Nanobody side chains at the surface of a bacterial acetolactate synthase

The target was a sequence from Rhodobacterales annotated as acetolactate synthase, possibly a single domain of the protein: MRDTLSFSVLAFAGLGLWAQPTLAAELPNLPSGLVPQLLEEFVEVKPDGIFTYARFRFVAPELSDNASLDYEALADDFLVLCEQYALPKLSDQPEPIDRVIISFSDRAIEFGLSDPDAIQFFEQFTLKSGACIWEQF

The starting binder was a nanobody of 117 residues: QVQLVESGGGLVQAGDSLRLSCAASGRTFSIYYLGWFRQAPGKERERVASINWYGSRTDYADSVKGRFTISRDNAKRTLYLQMNTLKPEDTAVYYCAAKDPDARIYWGQGTQVTVSS

Predicted starting complex, target first:
């Protein structure tokens, strides 16, 4: 019943809800135990004229409620996401990727805007021989 | 948005020291990765040093290791580069850079460092 609409794809405009099997890549279990949600992912080709970025932006509201989830607690999560989530998705990417950016925020923030009250963490990697190499800048 | 202003450049002799400063204005300074870059005439801009937003990790180009020290003072919203034992090949325009949580890079206008033999 919930999925009856077969919901016209074009008239999928908000009618009938059915669960399609999710085809979104499953997130790996993170070392910190954090369970983030993917806000968005995209490739940005040389916005600074230098690097092409693959960006993976996550939201985790529990960051605001749990001070023990600080940068040190999340440090290994970034590498796990880069190697087990981002790399597989980027293997078919036609553009060379210079930097992979993994970010967490306690709330959704539009890309390019800042929220001084948000709790945010991020890390960046270069890709070498099928591995993510931590890159400080 | 953040605005970055470098200072402390100038003309010095080989073997001298200089301290570059980068004053940041705008919102929260403490959430930025910070770095110093340089560009010599006819060459690409290269990373000299970087420091994470906690101050716990630093990285240096091989050509400056042991001679240059990056540091940050979040209370003063200032990034520093202590340059010791300067060499003629350190001659360049030095830029400070800040990278926000979306990894967007903001650049200063640069300060000239010239090292004569």
């Amino acid at each position: 019943m919930r999925d009856t609409l077969s919901f016209s794809v074009l008239a999928f405009a908000g009618l009938g809800l059915w669960a399609q099997p999710t085809l979104a890549a499953e997130l790996p279990n993170l070392p910190s135990g954090l369970v983030p949600q993917l806000l968005e992912e995209f490739v940005e080709v040389k916005p600074d004229g230098i690097f092409t970025y693959a960006r993976f932006r996550f939201v985790a509201p529990e960051l605001s409620d749990n001070a023990s989830l600080d940068y040190e607690a999340l440090a290994d999560d970034f590498l796990v996401l880069c190697e087990q989530y981002a790399l597989p998705k980027l293997s078919d990417q036609p553009e060379p990727i210079d930097r992979v950016i993994i970010s967490f925020s306690d709330r959704a923030i539009e890309f390019g805007l800042s929220d001084p009250d948000a709790i945010q963490f991020f890390e960046q990697f270069t890709l070498k021989s099928g591995a993510c190499i931590w890159e400080q800048f | 948005q953040v605005q970055l202003v470098e200072s402390g450049g100038g003309l010095v002799q080989a073997g001298d020291s200089l301290r570059l400063s980068c004053a940041a204005s705008g919102r929260t300074f403490s959430i930025y990765y910070l770095g110093w870059f340089r560009q010599a005439p006819g060459k690409e801009r290269e990373r000299v040093a970087s420091i994470n937003w906690y101050g716990s990790r630093t990285d240096y180009a091989d050509s400056v290791k042991g001679r240059f020290t990056i540091s940050r003072d979040n209370a003063k919203r200032t990034l520093y580069l202590q340059m010791n034992t300067l060499k003629p090949e350190d001659t360049a325009v030095y830029y400070c850079a800040a990278k926000d949580p979306d990894a967007r890079i903001y650049w200063g206008q640069g300060t000239q460092v010239t090292v004569s033999s």

Residues are numbered sequentially along each chain, with no antibody numbering scheme. All structures and binding effects described here came from modelling, and none was observed in an experiment.

The site comprised a strand carrying target Gln120 to Gln124, neighbouring strands with Arg55, Arg99 and Ile101, a loop at Phe111 and Gly112, the helical Tyr71, and the chain's end from Trp134 to Phe137. Of the binder's three variable loops, CDR1 met target Phe122 and Phe137, CDR2 reached Tyr71, Phe121, Trp134 and Gln136, and CDR3 lay across the strands toward Phe111. Each mutant was made from, and compared with, the best design so far, called the parent.

The first mutant, Ala103→Val in CDR3, was predicted to bind about as tightly as the parent. Alanine rested against target Ile101, and so did valine. The extra methyl groups apparently fitted but found no new partner, and alanine was retained.

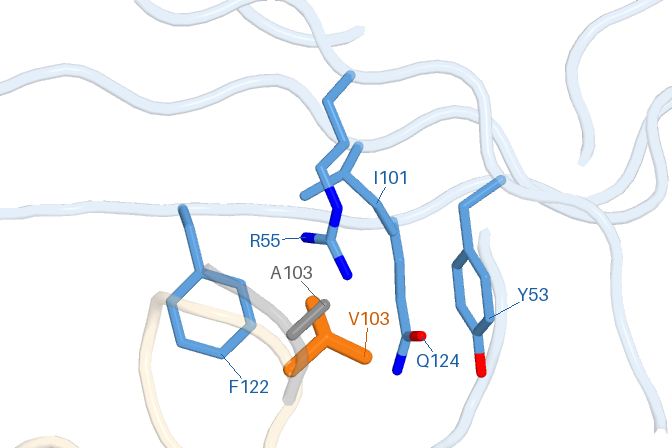
Binder Ala103→Val near target Tyr53, Arg55 and Ile101, with the old side chain in gray, the new one in orange and target residues in blue. Dashes in these pictures mark polar contacts in a single prediction; the text goes by what most predictions agree on, which may be fewer bonds.

Gly35→Met in CDR1 weakened predicted binding. The glycine only grazed target Phe137, and the mutant could not be placed reliably on the target. Having no side chain, glycine may have left room for the phenyl ring that methionine would occupy. The edit was dropped.

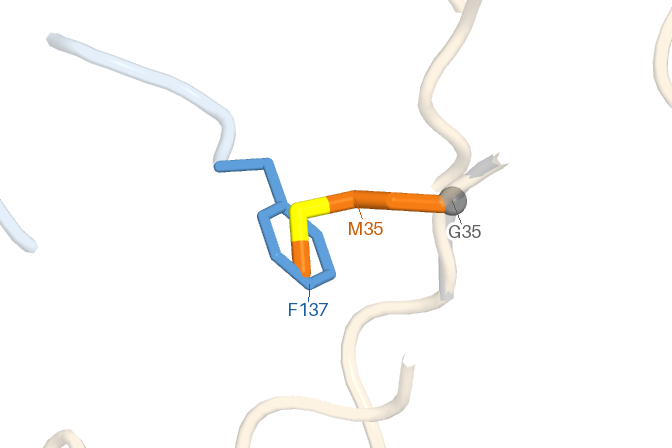
Binder Gly35→Met beside target Phe137, with the mutant laid onto the parent's pose.

Leu34→Ala in CDR1, combined with Arg104→His in CDR3, left predicted binding essentially unchanged. Position 34 remained at the fringe of target Phe137, while His104 brushed Phe111 as well as the Gly112 that arginine had skimmed. Binder Tyr33 gained a contact with target Glu123. Both edited positions seemed peripheral to the interface, and neither edit was kept.

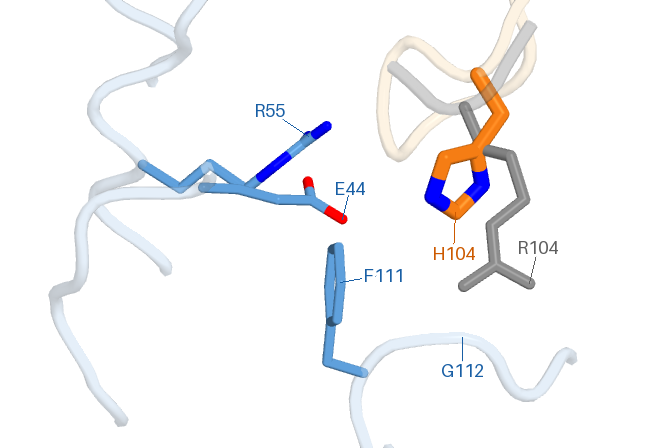
Binder Arg104→His near target Glu44, Arg55, Phe111 and Gly112.

With Asp100→Glu in CDR3, the binder was predicted to bind more weakly. The aspartate had made only marginal contact with target Phe122, and the mutant gave no dependable pose, so the contacts did not explain the loss. Since the charge was conserved, the longer side chain may have disturbed the loop's own shape. Aspartate stayed.

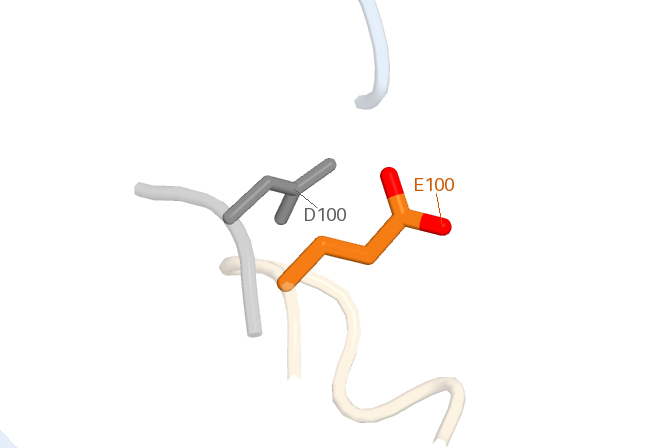
Binder Asp100→Glu, with no target residue near enough to be drawn.

Asp102→Asn, also in CDR3, made no appreciable difference to predicted binding. Aspartate formed a salt bridge with target Arg57 and a hydrogen bond to the backbone of Gly112. Asparagine lost both, but preserved the packing against target Phe111 and the bond from its own backbone to Arg55. The charge was evidently dispensable, perhaps because a salt bridge often barely repays the cost of stripping water from its partners. The parent was unchanged.

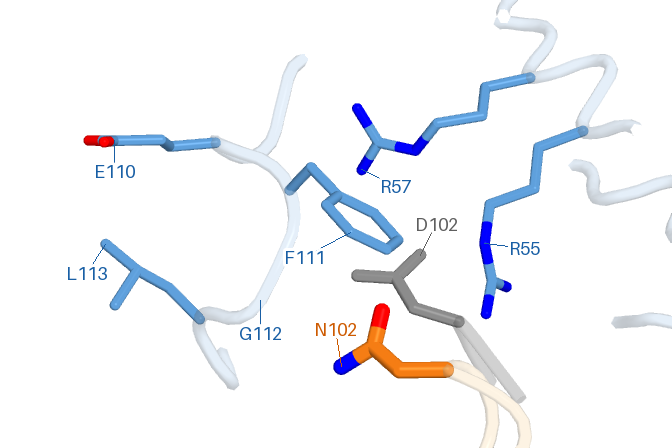
Binder Asp102→Asn among target Arg55, Arg57, Phe111 and Gly112.

A mutant pairing Arg57→Lys in CDR2 with Asp100→Glu was predicted to bind more weakly and was discarded. Binder Arg57 had lain against target Trp134, but no trustworthy pose showed whether lysine could do the same. Because Asp100→Glu had been unfavorable alone, the result said little about the lysine.

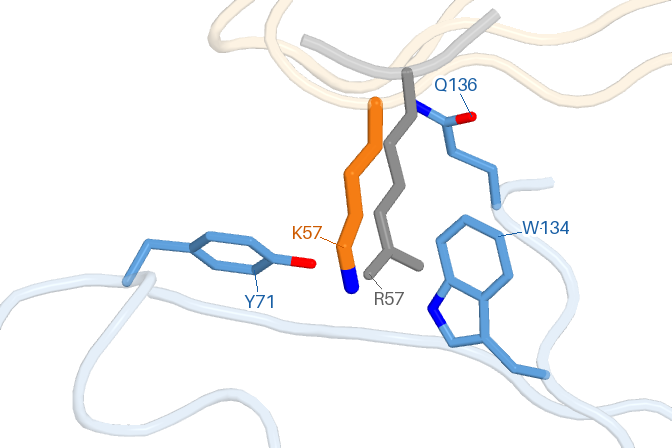
Binder Arg57→Lys near target Tyr71, Trp134 and Gln136.

Asp102→Phe was predicted to bind more tightly and became the parent. Like asparagine, phenylalanine gave up the salt bridge to target Arg57 and the hydrogen bond to Gly112 while keeping the backbone bond to Arg55. Its ring, however, lay against both Phe111 and Gly112, and binder Asp59 gained a hydrogen bond to target Gln136. A glycine leaves its backbone exposed, so this loop probably offered a surface better suited to a flat, nonpolar ring than to a small polar group.

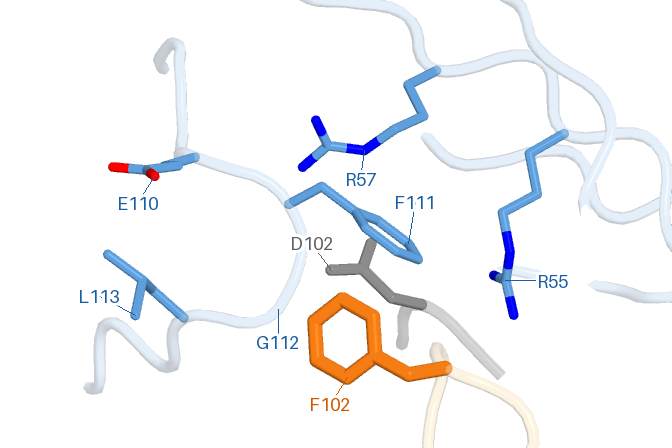
Binder Asp102→Phe among target Arg55, Arg57, Phe111 and Gly112.

Predicted binding fell with Tyr33→Val in CDR1. In the parent, the tyrosine touched target Phe122, Glu123, Gln124 and Phe137 and made a hydrogen bond to Glu123, linking the strand to the chain's end. The mutant's pose was uncertain, but valine has neither the reach nor the hydroxyl group for that role. Tyrosine was retained.

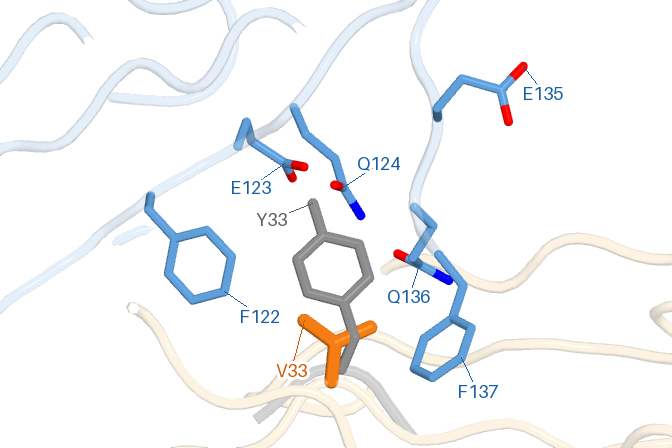
Binder Tyr33→Val beside target Phe122, Glu123, Gln124 and Phe137.

The Arg57→Leu mutant was predicted to bind more weakly, and it was set aside. No reliable pose emerged to compare with the arginine's contact on target Trp134. Arginine can lay a long chain and a flat, positively charged tip against an indole ring, an arrangement that the shorter, neutral leucine presumably could not reproduce.

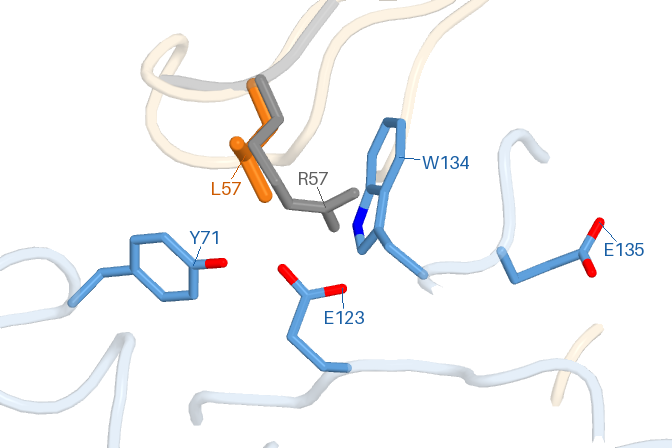
Binder Arg57→Leu near target Tyr71, Glu123 and Trp134.

Two CDR3 edits made together, Ala98→Met and Phe102→Thr, lowered predicted affinity and were not kept. The mutant had no well-defined placement. Threonine removed the ring that had covered target Phe111 and Gly112, while methionine added bulk where alanine had just reached Phe137. Either change could have been responsible.

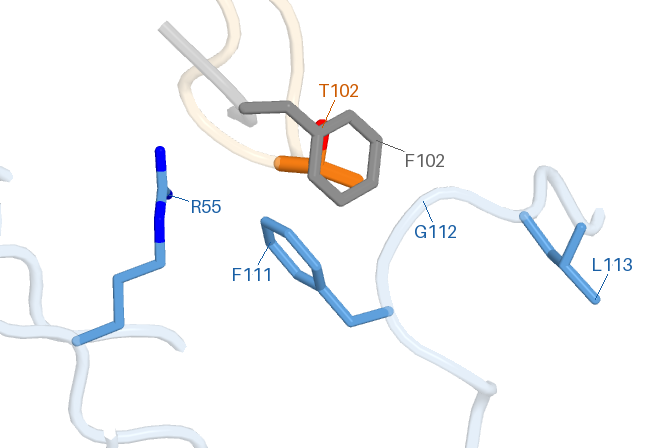
Binder Phe102→Thr near target Arg55, Phe111, Gly112 and Leu113.

Weaker binding was also predicted for Tyr54→Leu in CDR2 together with Arg104→Asn, and both were dropped. Binder Tyr54 had leaned on target Tyr71, whereas Arg104 scarcely reached Gly112. Loss of the aromatic contact was the more plausible cause, but the edits were not separated and the mutant's pose was unresolved.

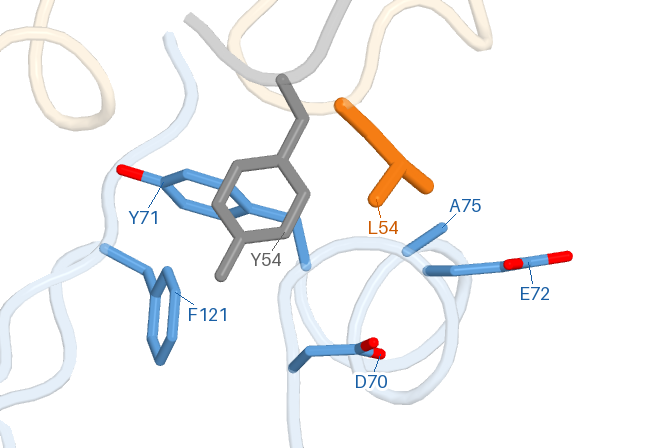
Binder Tyr54→Leu near target Tyr71, Ala75 and Phe121.

The mutant carrying Tyr33→Lys and Gly35→Trp was predicted to bind far more weakly and was rejected. It too lacked a credible pose. Lysine replaced the ring that spanned target Phe122 and Phe137, and tryptophan introduced a very large side chain close to Phe137. Single edits at both positions had already been unfavorable, so the two may have compounded each other.

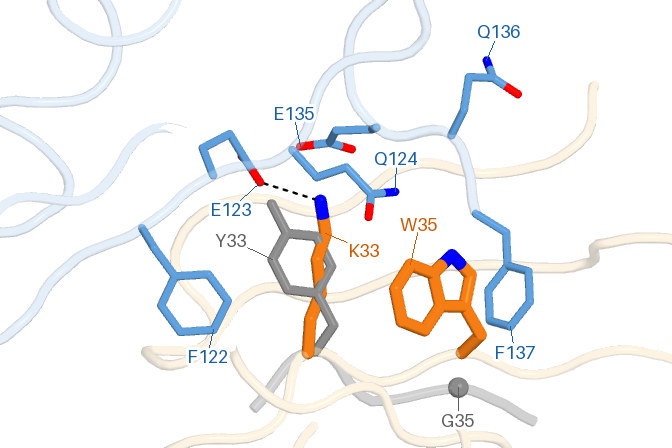
Binder Tyr33→Lys and Gly35→Trp near target Phe122, Glu123, Gln124 and Phe137.

Ala103→Val, now made in the parent containing Phe102, was predicted to bind more tightly and was carried forward. Here the alanine sat against target Tyr53 instead of Ile101, and valine extended that contact to Pro47, although the backbone bond from binder Phe102 to target Arg55 was lost. Phe102 had probably shifted the loop so that a branched nonpolar side chain could reach more surface. An edit that was neutral in one background could thus be useful in another.

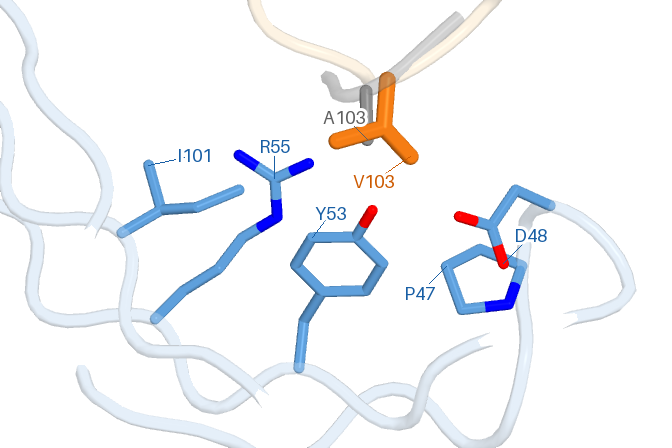
Binder Ala103→Val near target Pro47, Asp48, Tyr53 and Ile101.

Arg57→Phe reduced predicted affinity. Phenylalanine preserved the contact with target Trp134 and added one with Gln136, while binder Tyr32 and Tyr33 picked up target Glu123 and Glu135, respectively. These added contacts did not account for the decline. Taken with the leucine result, it suggested that arginine's charge or hydrogen-bonding ability mattered beyond simple packing, and arginine remained.

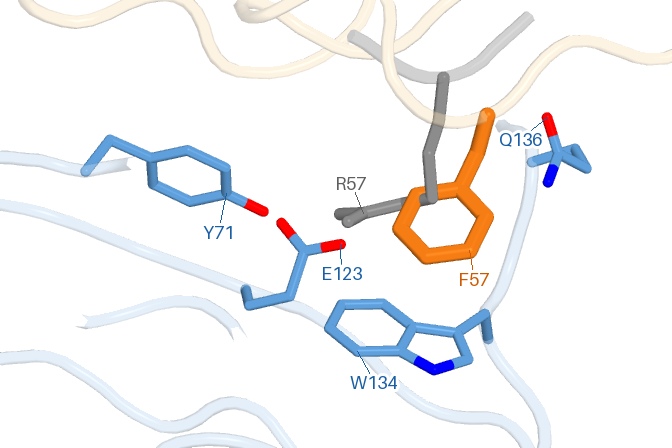
Binder Arg57→Phe near target Tyr71, Glu123, Trp134 and Gln136.

Ser56→Val in CDR2 and Pro101→Met in CDR3 together gave a mutant predicted to bind more tightly, which became the parent. Valine settled against target Tyr71, which serine had hardly reached. Methionine, like proline, contacted target Phe122 and bonded to Arg55 through its backbone. Binder Tyr54 also gained hydrogen bonds to the backbone of target Gln120 and Phe122. Better nonpolar coverage of Tyr71 and a less constrained CDR3 were both possible explanations, and neither edit could be credited alone.

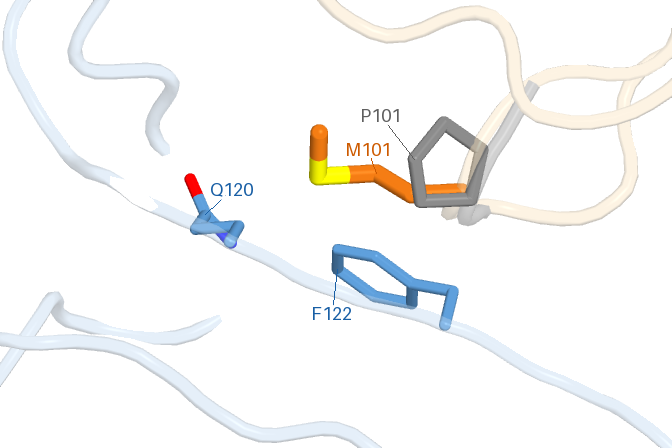
Binder Pro101→Met beside target Gln120 and Phe122.

For Asn52→Tyr in CDR2, the prediction was weaker binding. Asparagine made hydrogen bonds to target Tyr71 and Glu123; tyrosine merely pressed against them and bonded to the backbone of Phe122 instead. Binder Tyr54 lost its bonds to the target backbone and its contact with Phe121. There were gains, with binder Tyr33 reaching target Phe122 and the Gln124 backbone, and binder Arg57 forming a salt bridge to Glu123. Even so, the large ring seemed to disrupt a well-fitted polar network, and asparagine was kept.

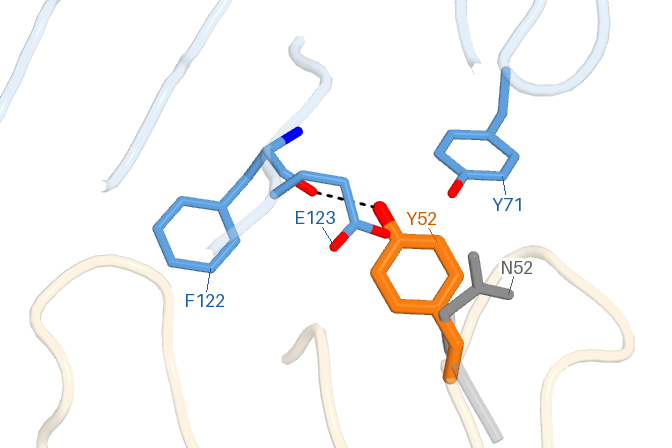
Binder Asn52→Tyr among target Tyr71, Phe122 and Glu123.

Tyr32→Gln in CDR1 tightened predicted binding and was adopted. Glutamine maintained the contact with target Phe122, while the adjacent binder Tyr33 gained packing on Phe122 and a hydrogen bond to the Gln124 backbone. Binder Ser50 moved its hydrogen bond from the backbone of target Gln136 to the side chain, and binder Asp59 lost its packing there. The slimmer residue may have let Tyr33 seat more fully, this time without displacing Tyr54.

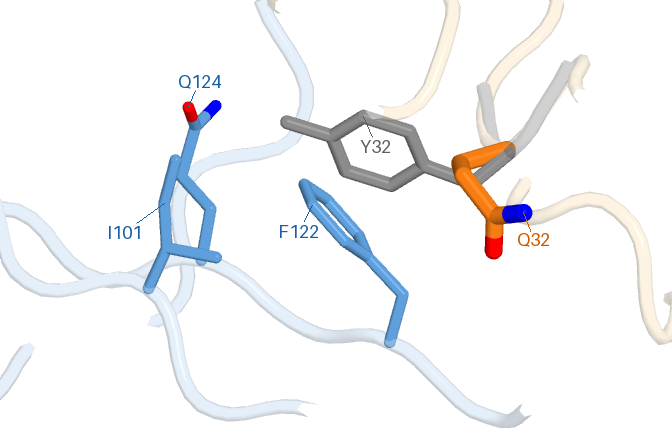
Binder Tyr32→Gln near target Ile101, Phe122 and Gln124.

This mutant was the best design overall. It carried Tyr32→Gln, Ser56→Val, Pro101→Met, Asp102→Phe and Ala103→Val, had a confidently modelled interface, and was predicted to bind far more tightly than the starting nanobody.

Its sequence was: QVQLVESGGGLVQAGDSLRLSCAASGRTFSIQYLGWFRQAPGKERERVASINWYGVRTDYADSVKGRFTISRDNAKRTLYLQMNTLKPEDTAVYYCAAKDMFVRIYWGQGTQVTVSS

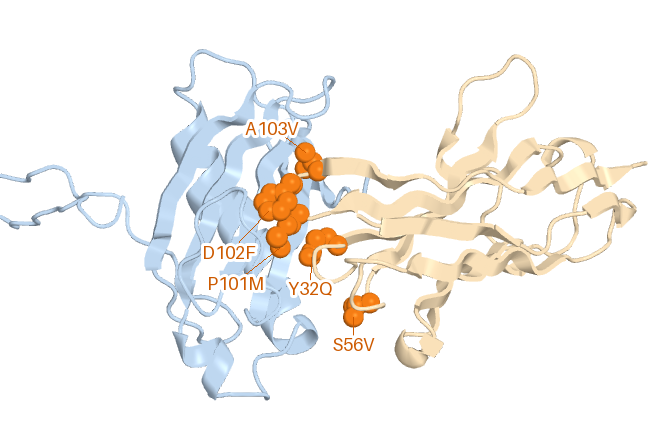
The final complex, with the target in pale blue, the binder in pale orange and the side chains that differ from the start as orange spheres.

The predictions favored a binder that covered this target's exposed aromatic residues while preserving the hydrogen bonds between them. Target Phe137 was surrounded by binder Tyr33, Phe37, Ser50, Ala97, Lys99 and Ile105, with glycine preferred nearby at position 35. Tyr33 also tied the binder to target Phe122, Glu123 and Gln124, and did best beside glutamine at 32. Around target Tyr71, the preferred arrangement was a small hydrogen-bonding asparagine at 52 with tyrosine at 54, while arginine at 57 lay on Trp134. Valine at 56 and methionine at 101 were favored as a pair. In CDR3, an aromatic ring at 102 suited target Phe111 and Gly112, and with it in place a valine at 103 suited Pro47 and Tyr53.

The predictions argued against adding bulk at binder positions 35 or 52, removing the ring at 33, lengthening Asp100, or exchanging Arg57 for a nonpolar residue. They gave no reason to preserve the salt bridge at 102, and a mutant with additional contacts was not necessarily predicted to bind more tightly.